# Mutations in a minibinder against a GTP cyclohydrolase 1 type 2 homolog

A tryptophan, set in a loop near a β-strand and several helices, was the most distinctive residue of the binding site on the target, a GTP cyclohydrolase 1 type 2 homolog from Pseudomonadota. All structures were computed, and every binding outcome was a prediction drawn from a modeled interface rather than a measurement.

Target sequence: MKIQKLLEALNELLEPEKFRDYCPNGLQVQGKKEVKNIVCGVSASEALINEAVKRDADTIIVHHGYFWKNENPRIIGIKRTRIKKLLEHDINLIAYHLPLDANEKVGNNHELGRLLKLKDVTPLPDEPLVLQGEFDPPVTIEKLTDKLTEVLWRVPYVVPVDSPPSIRRVAFCSGAAQDYLEKAADAGAQAYLSGEISERTVLEARELGVPYFAVGHHASETLGIRALSQWLATRFPQLNVSFVNIDNPI

Starting minibinder, 66 residues: DSSTDDMVFVEEIFKRGELMKYTFIIHMPGGRKIEVILKTDDQELVEEVRRAVYRLANRLRELLKQ

Modelled complex:
Amino acid sequence: MKIQKLLEALNELLEPEKFRDYCPNGLQVQGKKEVKNIVCGVSASEALINEAVKRDADTIIVHHGYFWKNENPRIIGIKRTRIKKLLEHDINLIAYHLPLDANEKVGNNHELGRLLKLKDVTPLPDEPLVLQGEFDPPVTIEKLTDKLTEVLWRVPYVVPVDSPPSIRRVAFCSGAAQDYLEKAADAGAQAYLSGEISERTVLEARELGVPYFAVGHHASETLGIRALSQWLATRFPQLNVSFVNIDNPI
Amino acid sequence: DSSTDDMVFVEEIFKRGELMKYTFIIHMPGGRKIEVILKTDDQELVEEVRRAVYRLANRLRELLKQ
């Protein structure tokens, strides 16, 4: 199929124009005009590009691409190595950042809510990327740890609190969203889940009485791009779509 | 840069005829691999099989440590 038709379908699904993002969403590096073999992954690392080359990919779709607002714009060092490989093999790089976090059908956060089988999943009023939902019946910290290990295949790091309640209302956001812990607690969350953890997060969780779960930045962001790969394969049966998981413990 | 890349998990997703085909691949050192092939439209079954493959991959990673 033509790259333009693929981009139109992705933009119809993900609606990138509705987001004020920190990088360009959509096509970032131009390659072949005909699309057949797509590799999907979390981040456009050299390892992912090498796997794409091995698989004769014409297109890579990622959650984390290049050209961030605070990025040095010069094509030097690691960026030079990555872009050179893409250009040498005529590979398209396509990236969707905030649209793939927020999307109801394939987004990182909604996918986590579905895999945990939460009820009444809705955004927080003040932070629309942060979702909240409910367990029915409520779960213990131990049960939630087991559920997260099952769906993310990574044991979360848990900050315990004194006299933890049964967890009915949970808030969550993939990636490095640990700084929303207090806002989640103020909204009534009895546990908060995000990918990373800071030194201050431990202290804040104890003071708020809200257990914090560091579930993995990479692990929590495999969900959206994997769901997108399945959406593409279903929507366009002529395509060969692969999700490639380059291991990352953070 | 090569030692931590020894195990790669891949999920190939393909529609062949009436059913979706999922191929879960664990790539291991020395060119070894395990493939699990599942043809289904039952999403609950896909999730169950994916979880089983992830558990196998994690156990293999532990067994293959030096």

In the starting model, the binder's first strand paired with the target strand: binder Phe9, Glu11 and Ile13 formed backbone hydrogen bonds with target Asn245, Phe243 and Val241, respectively. The binder's first helix lay against target Glu150, Trp153 and Arg226. Each trial introduced a mutation into the best design so far, called the template.

## Trial 1: p.Glu11Leu

Against the target, the p.Glu11Leu form was predicted to perform on a par with the template. Like the glutamate, the leucine in the first strand rested against target Phe243 and bonded to its backbone. It also reached target Arg226, while binder Phe9 met target Trp153. The extra packing brought no evident benefit, and Glu11 stayed.

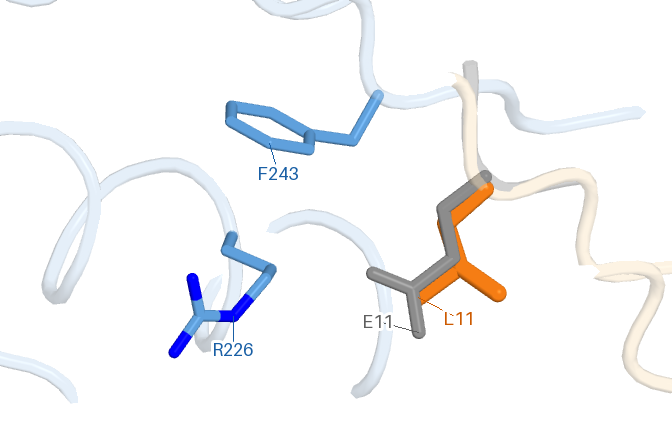
The p.Glu11Leu site, with the old side chain in gray, the new one in orange, and target Arg226 and Phe243 in blue. Here and below, any dashes link polar atoms that lie close in one sampled model; a bond that most other predictions lack is treated as absent in the text.

## Trial 2: p.Arg55Ala

With p.Arg55Ala, predicted binding held steady. Binder Arg55, in the first helix, had formed a salt bridge with target Glu150, whereas alanine made no lasting contact. The bridge apparently contributed little, as is common for ion pairs that compete with water. The template was unchanged.

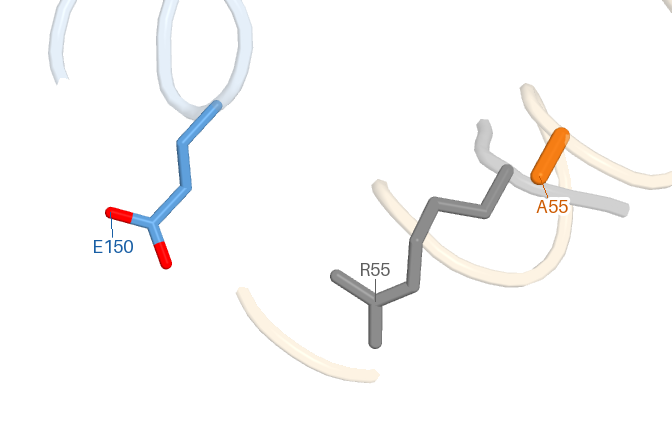
The binder's p.Arg55Ala mutation beside target Glu150.

## Trial 3: p.Phe9Gln

When p.Phe9Gln was introduced, the computed verdict for binding was no change. Glutamine preserved the strand's backbone hydrogen bond to target Asn245 but lost the ring's packing against that residue. This suggested that the aromatic side chain was dispensable in this arrangement. The mutation was not adopted.

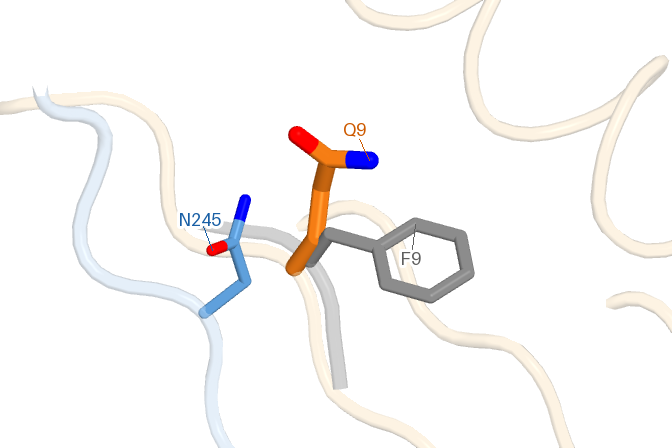
The p.Phe9Gln mutation with target Asn245.

## Trial 4: p.Glu11Asp

For p.Glu11Asp, the prediction was worse binding. Aspartate kept both the backbone bond and the packing with target Phe243, so the contacts did not explain the decline. Since leucine had been tolerated here, one possible cause was aspartate's poor tendency to form β-strands, compared with either leucine or glutamate. Glu11 was retained.

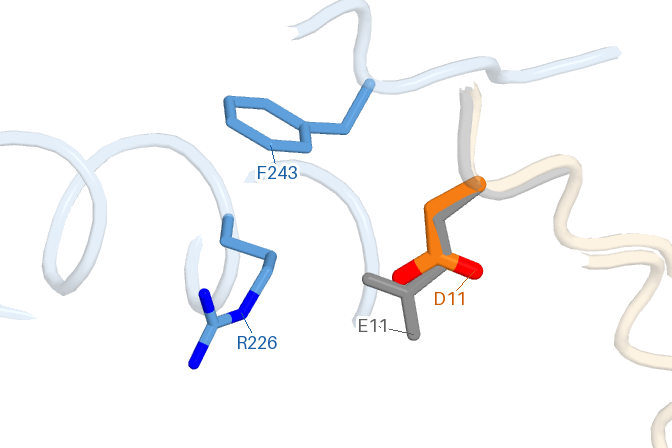
The p.Glu11Asp mutation with target Arg226 and Phe243.

## Trial 5: p.Val10Lys

In the p.Val10Lys variant, the modeled association with the target was far weaker than in the template. Valine, in the first strand, had nestled against target Val244. Lysine instead formed a salt bridge with target Glu51 and approached the like charge of target Arg55. Binder Phe9 also stopped packing against target Asn245 and, along with binder Ala57, met target Trp153. Lost nonpolar contact and charge repulsion probably outweighed the gains, and the mutation was discarded.

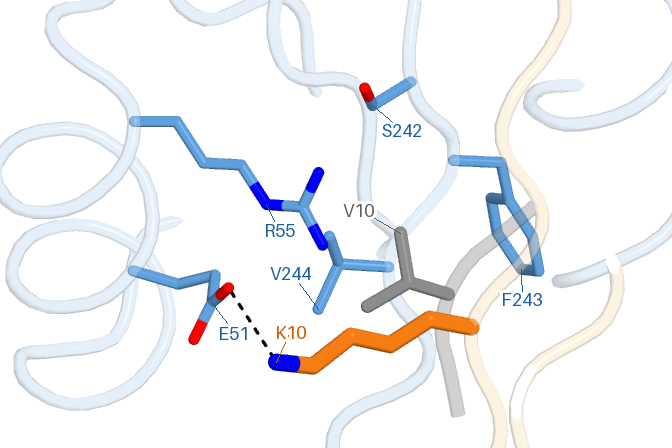
The p.Val10Lys mutation among target Glu51, Arg55, Ser242, Phe243 and Val244.

## Trial 6: p.Arg55Gln

The p.Arg55Gln form was predicted to perform about as well as the template. Neutral glutamine gave up the helix's salt bridge to target Glu150 and found no stable partner. Together with the alanine result, this implied that the position did not need a positive charge. The template stayed as it was.

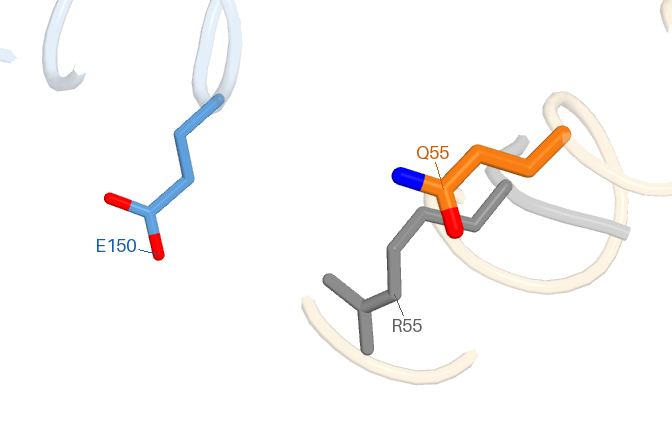
The binder's p.Arg55Gln mutation beside target Glu150.

## Trial 7: p.Asn58Arg

With p.Asn58Arg, computed binding remained level. Both asparagine and arginine reached from the first helix to hydrogen-bond with the backbone of target Trp153. Either polar side chain seemed adequate, despite their differences in length and charge, and Asn58 was kept.

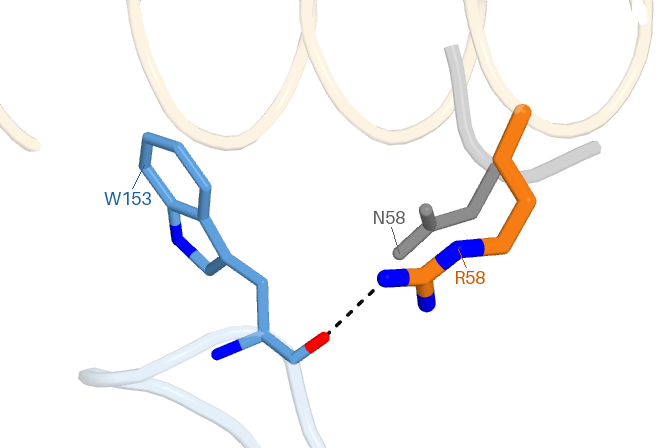
The p.Asn58Arg mutation near target Trp153.

## Trial 8: p.Tyr22Phe

When p.Tyr22Phe was introduced, the predicted verdict was improved binding. Removing the hydroxyl from this second-strand residue eliminated a hydrogen bond to target Gln230 but left the ring against it. Elsewhere, binder Lys15 gained contact with target Thr234, and binder Met20 left target Ala233. The hydrogen bond may not have repaid the cost of stripping water from the hydroxyl, although the neighboring adjustments could also have helped. This variant became the template.

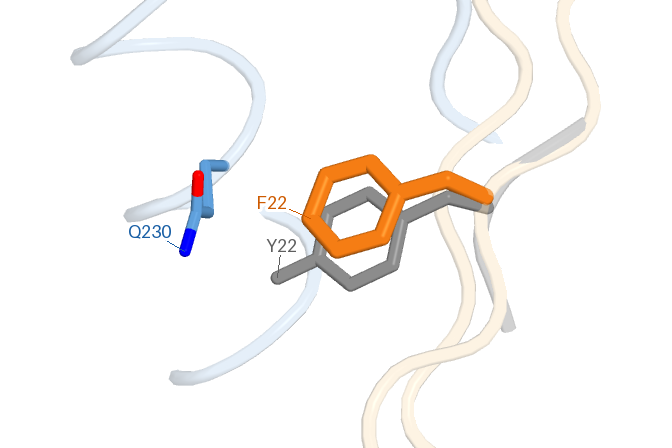
The p.Tyr22Phe mutation with target Gln230.

## Trial 9: p.His27Tyr

The computed call for p.His27Tyr was worse binding. Histidine, in the second strand, had only grazed target Arg55, whereas the longer tyrosine hydrogen-bonded to it. That added contact did not account for the decline, and the mutation was dropped.

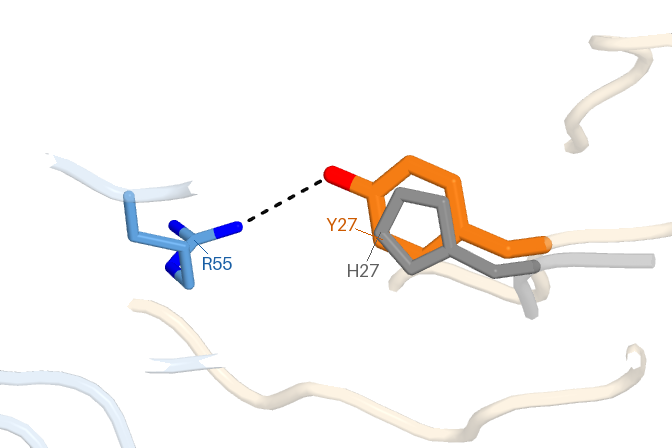
The p.His27Tyr mutation beside target Arg55.

## Trial 10: p.Val8Arg

In the p.Val8Arg variant, predicted binding was weaker than in the template. Valine, in the loop before the first strand, had lightly brushed target Glu51, Val244, Asn245 and Ile246. Arginine settled against target Ile246. A long, charged side chain may have been a poor match for this partly nonpolar patch. Val8 remained.

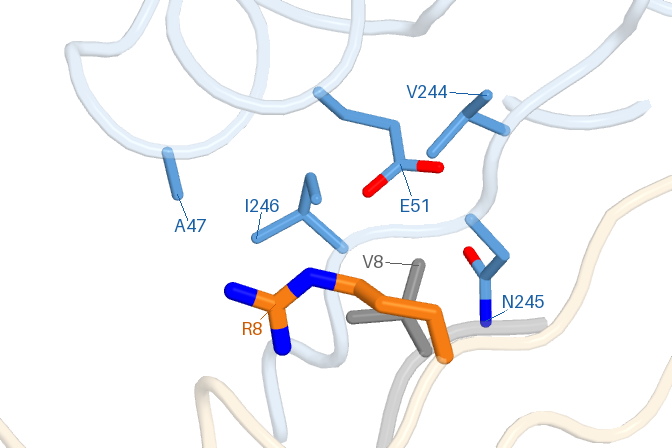
The p.Val8Arg mutation among target Ala47, Glu51, Val244, Asn245 and Ile246.

## Trial 11: p.Thr40Ser

Against the target, the p.Thr40Ser form was predicted to perform far better than the template. Neither residue at this third-strand position made sustained contact with the target, but the binder changed its placement. Binder Phe9 lost its backbone bond and packing with target Asn245, and binder Val10 left target Val244. In the binder's N-terminal loop, Thr4 gained a hydrogen bond and packing with target Glu51, and Asp5 formed a salt bridge with target Lys54.

The strand pairing had slipped by one residue, so that binder Val10, Glu12 and Phe14 now bonded to the backbones of target Asn245, Phe243 and Val241. This new register plausibly underlay the gain, although the contacts did not reveal why removing a methyl group away from the interface favored it. The variant, which also carried p.Tyr22Phe, became the template.

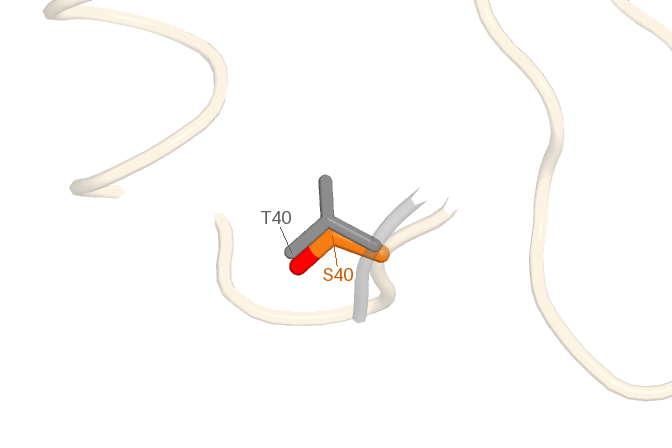
The p.Thr40Ser site, with no target residue near enough to be drawn.

## Trial 12: p.Ile13Leu

With p.Ile13Leu, predicted binding weakened sharply. In the template, this first-strand isoleucine only skimmed target Val241 and Ser242. Leucine lay against target Ser229 and Gln230 and bonded to the backbone of Val241, the role that binder Phe14 had held. The binder shifted, restoring the earlier contacts of its Phe9 and Val10 while separating its Thr4 from target Glu51 and its Met7 from target Ile246. Leucine thus appeared to favor the earlier register, and it was rejected.

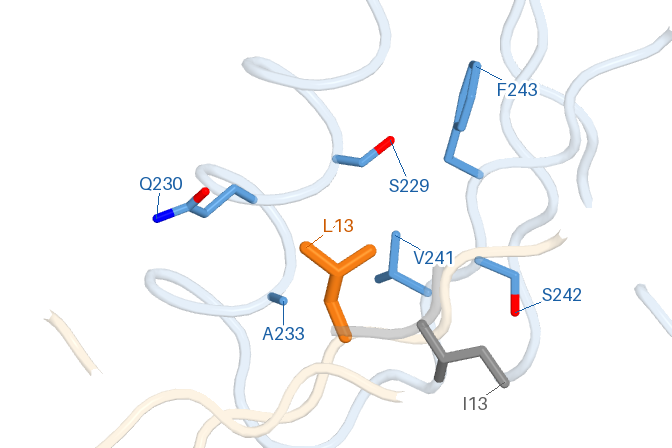
The p.Ile13Leu mutation with target Ser229, Gln230, Ala233 and Val241 to Phe243.

## Trial 13: p.Phe14Gly

When p.Phe14Gly was introduced, the modeled verdict was severely impaired binding. Phenylalanine had packed against target Ser229 and Gln230 and paired with the backbone of Val241, whereas glycine held no stable contact. The binder moved, and its Thr4 and Asp5 lost their links to target Glu51 and Lys54. Removing the ring and making the backbone more flexible probably loosened this end of the first strand. Phe14 was kept.

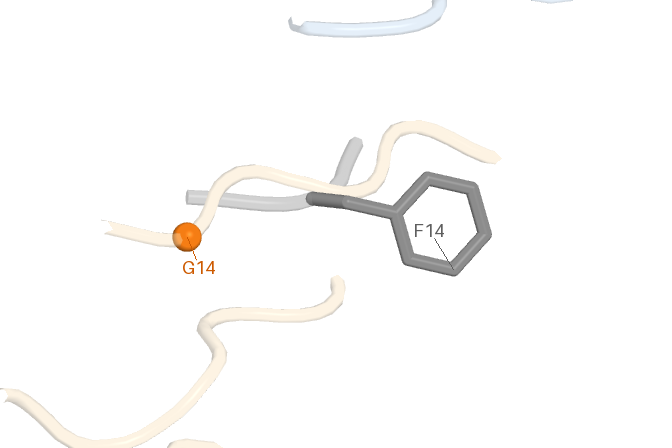
The p.Phe14Gly site, with the old binder superimposed on the new placement and no target residue near enough to be drawn.

## Trial 14: p.Arg51Trp

For p.Arg51Trp, the prediction was no difference in binding. Tryptophan in the first helix leaned on target Glu150 and Trp153, as arginine had, while binder Glu48 came near the like charge of target Glu150. Either large side chain appeared able to supply the packing. The template was retained.

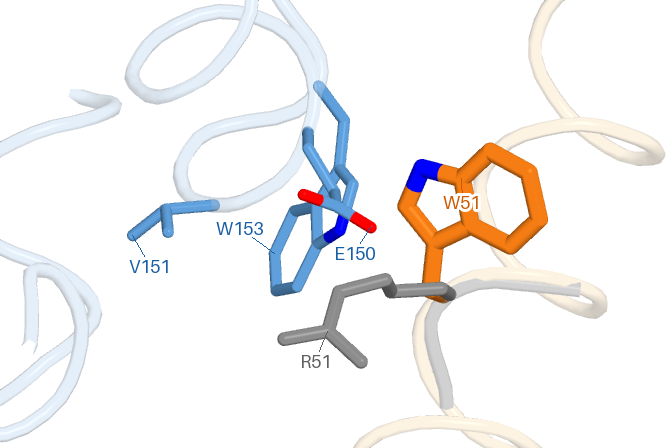
The p.Arg51Trp mutation with target Glu150, Val151 and Trp153.

## Trial 15: p.Lys15Ile

In the p.Lys15Ile variant, binding was expected to be about as strong as in the template. The first-strand lysine had hydrogen-bonded to target Asn240 and to the backbones of target Pro237 and Leu239. Isoleucine made no persistent contact, which suggested that those bonds offered little net benefit. The mutation was not carried forward.

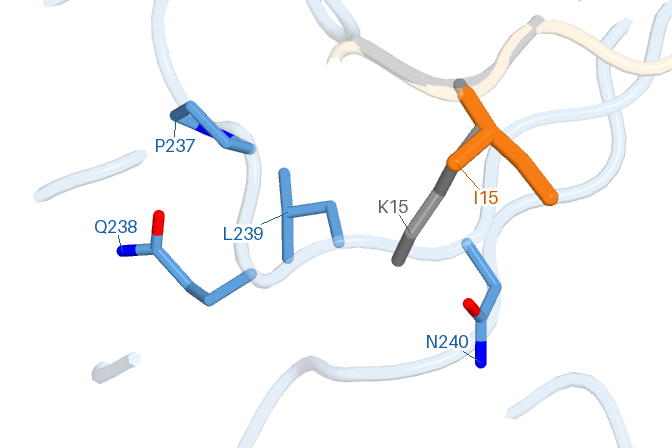
The p.Lys15Ile mutation beside target Pro237, Gln238, Leu239 and Asn240.

## Trial 16: p.Ser2His

With p.Ser2His, modeled binding held steady. Serine in the N-terminal loop had made only glancing contact with target Glu46 and Ala47. Histidine packed against target Glu46 and added a backbone hydrogen bond to target Asn50. The cost of ordering a flexible chain end may have offset these contacts, and Ser2 stayed.

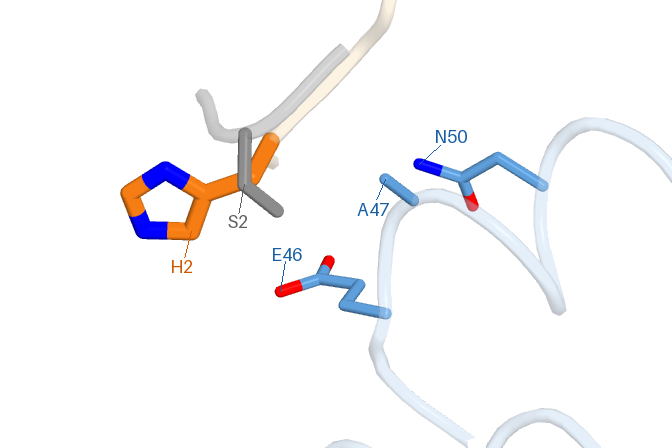
The p.Ser2His mutation with target Glu46, Ala47 and Asn50.

## Final design and target preferences

The best design carried p.Tyr22Phe and p.Thr40Ser. It was predicted to bind far better than the starting design, and its interface was modeled with confidence.

Final sequence: DSSTDDMVFVEEIFKRGELMKFTFIIHMPGGRKIEVILKSDDQELVEEVRRAVYRLANRLRELLKQ

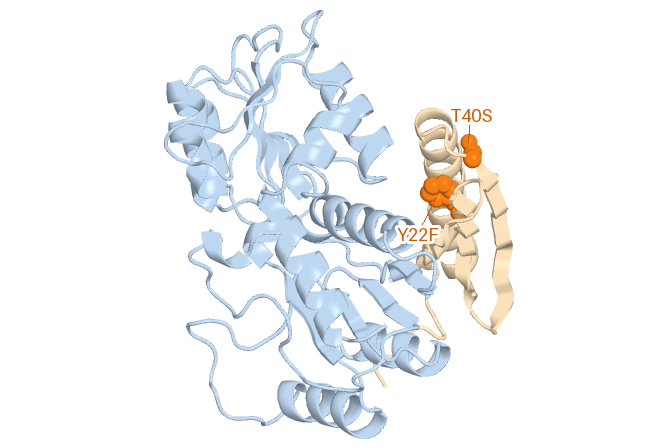
The final complex, with the target in pale blue, the binder in pale orange, and the side chains changed by p.Tyr22Phe and p.Thr40Ser as orange spheres.

The predictions favored a binder strand paired with target Val241 to Asn245 through the backbones of binder Val10, Glu12 and Phe14, a register that appeared with serine at binder position 40. Against target Gln230, they preferred phenylalanine to glycine at binder position 14 and to tyrosine at position 22. Around this core, binder Asp5, Glu11 and Glu12 met target Lys54, Arg55 and Arg226, while binder Arg50, Arg51 and Tyr54 packed around target Trp153. Most of these surrounding contacts were not tested individually in the final register, although position 51 also accepted tryptophan.

The predictions strongly disfavored leucine at binder position 13 and glycine at 14, both of which displaced the binder. In the earlier register, they also disfavored arginine at 8, aspartate at 11, tyrosine at 27 and especially lysine at 10. Polar contacts gained or lost at binder positions 2, 15 and 55 made little difference. Overall, the models favored preserving the final strand register and its aromatic packing over adding hydrogen bonds or salt bridges.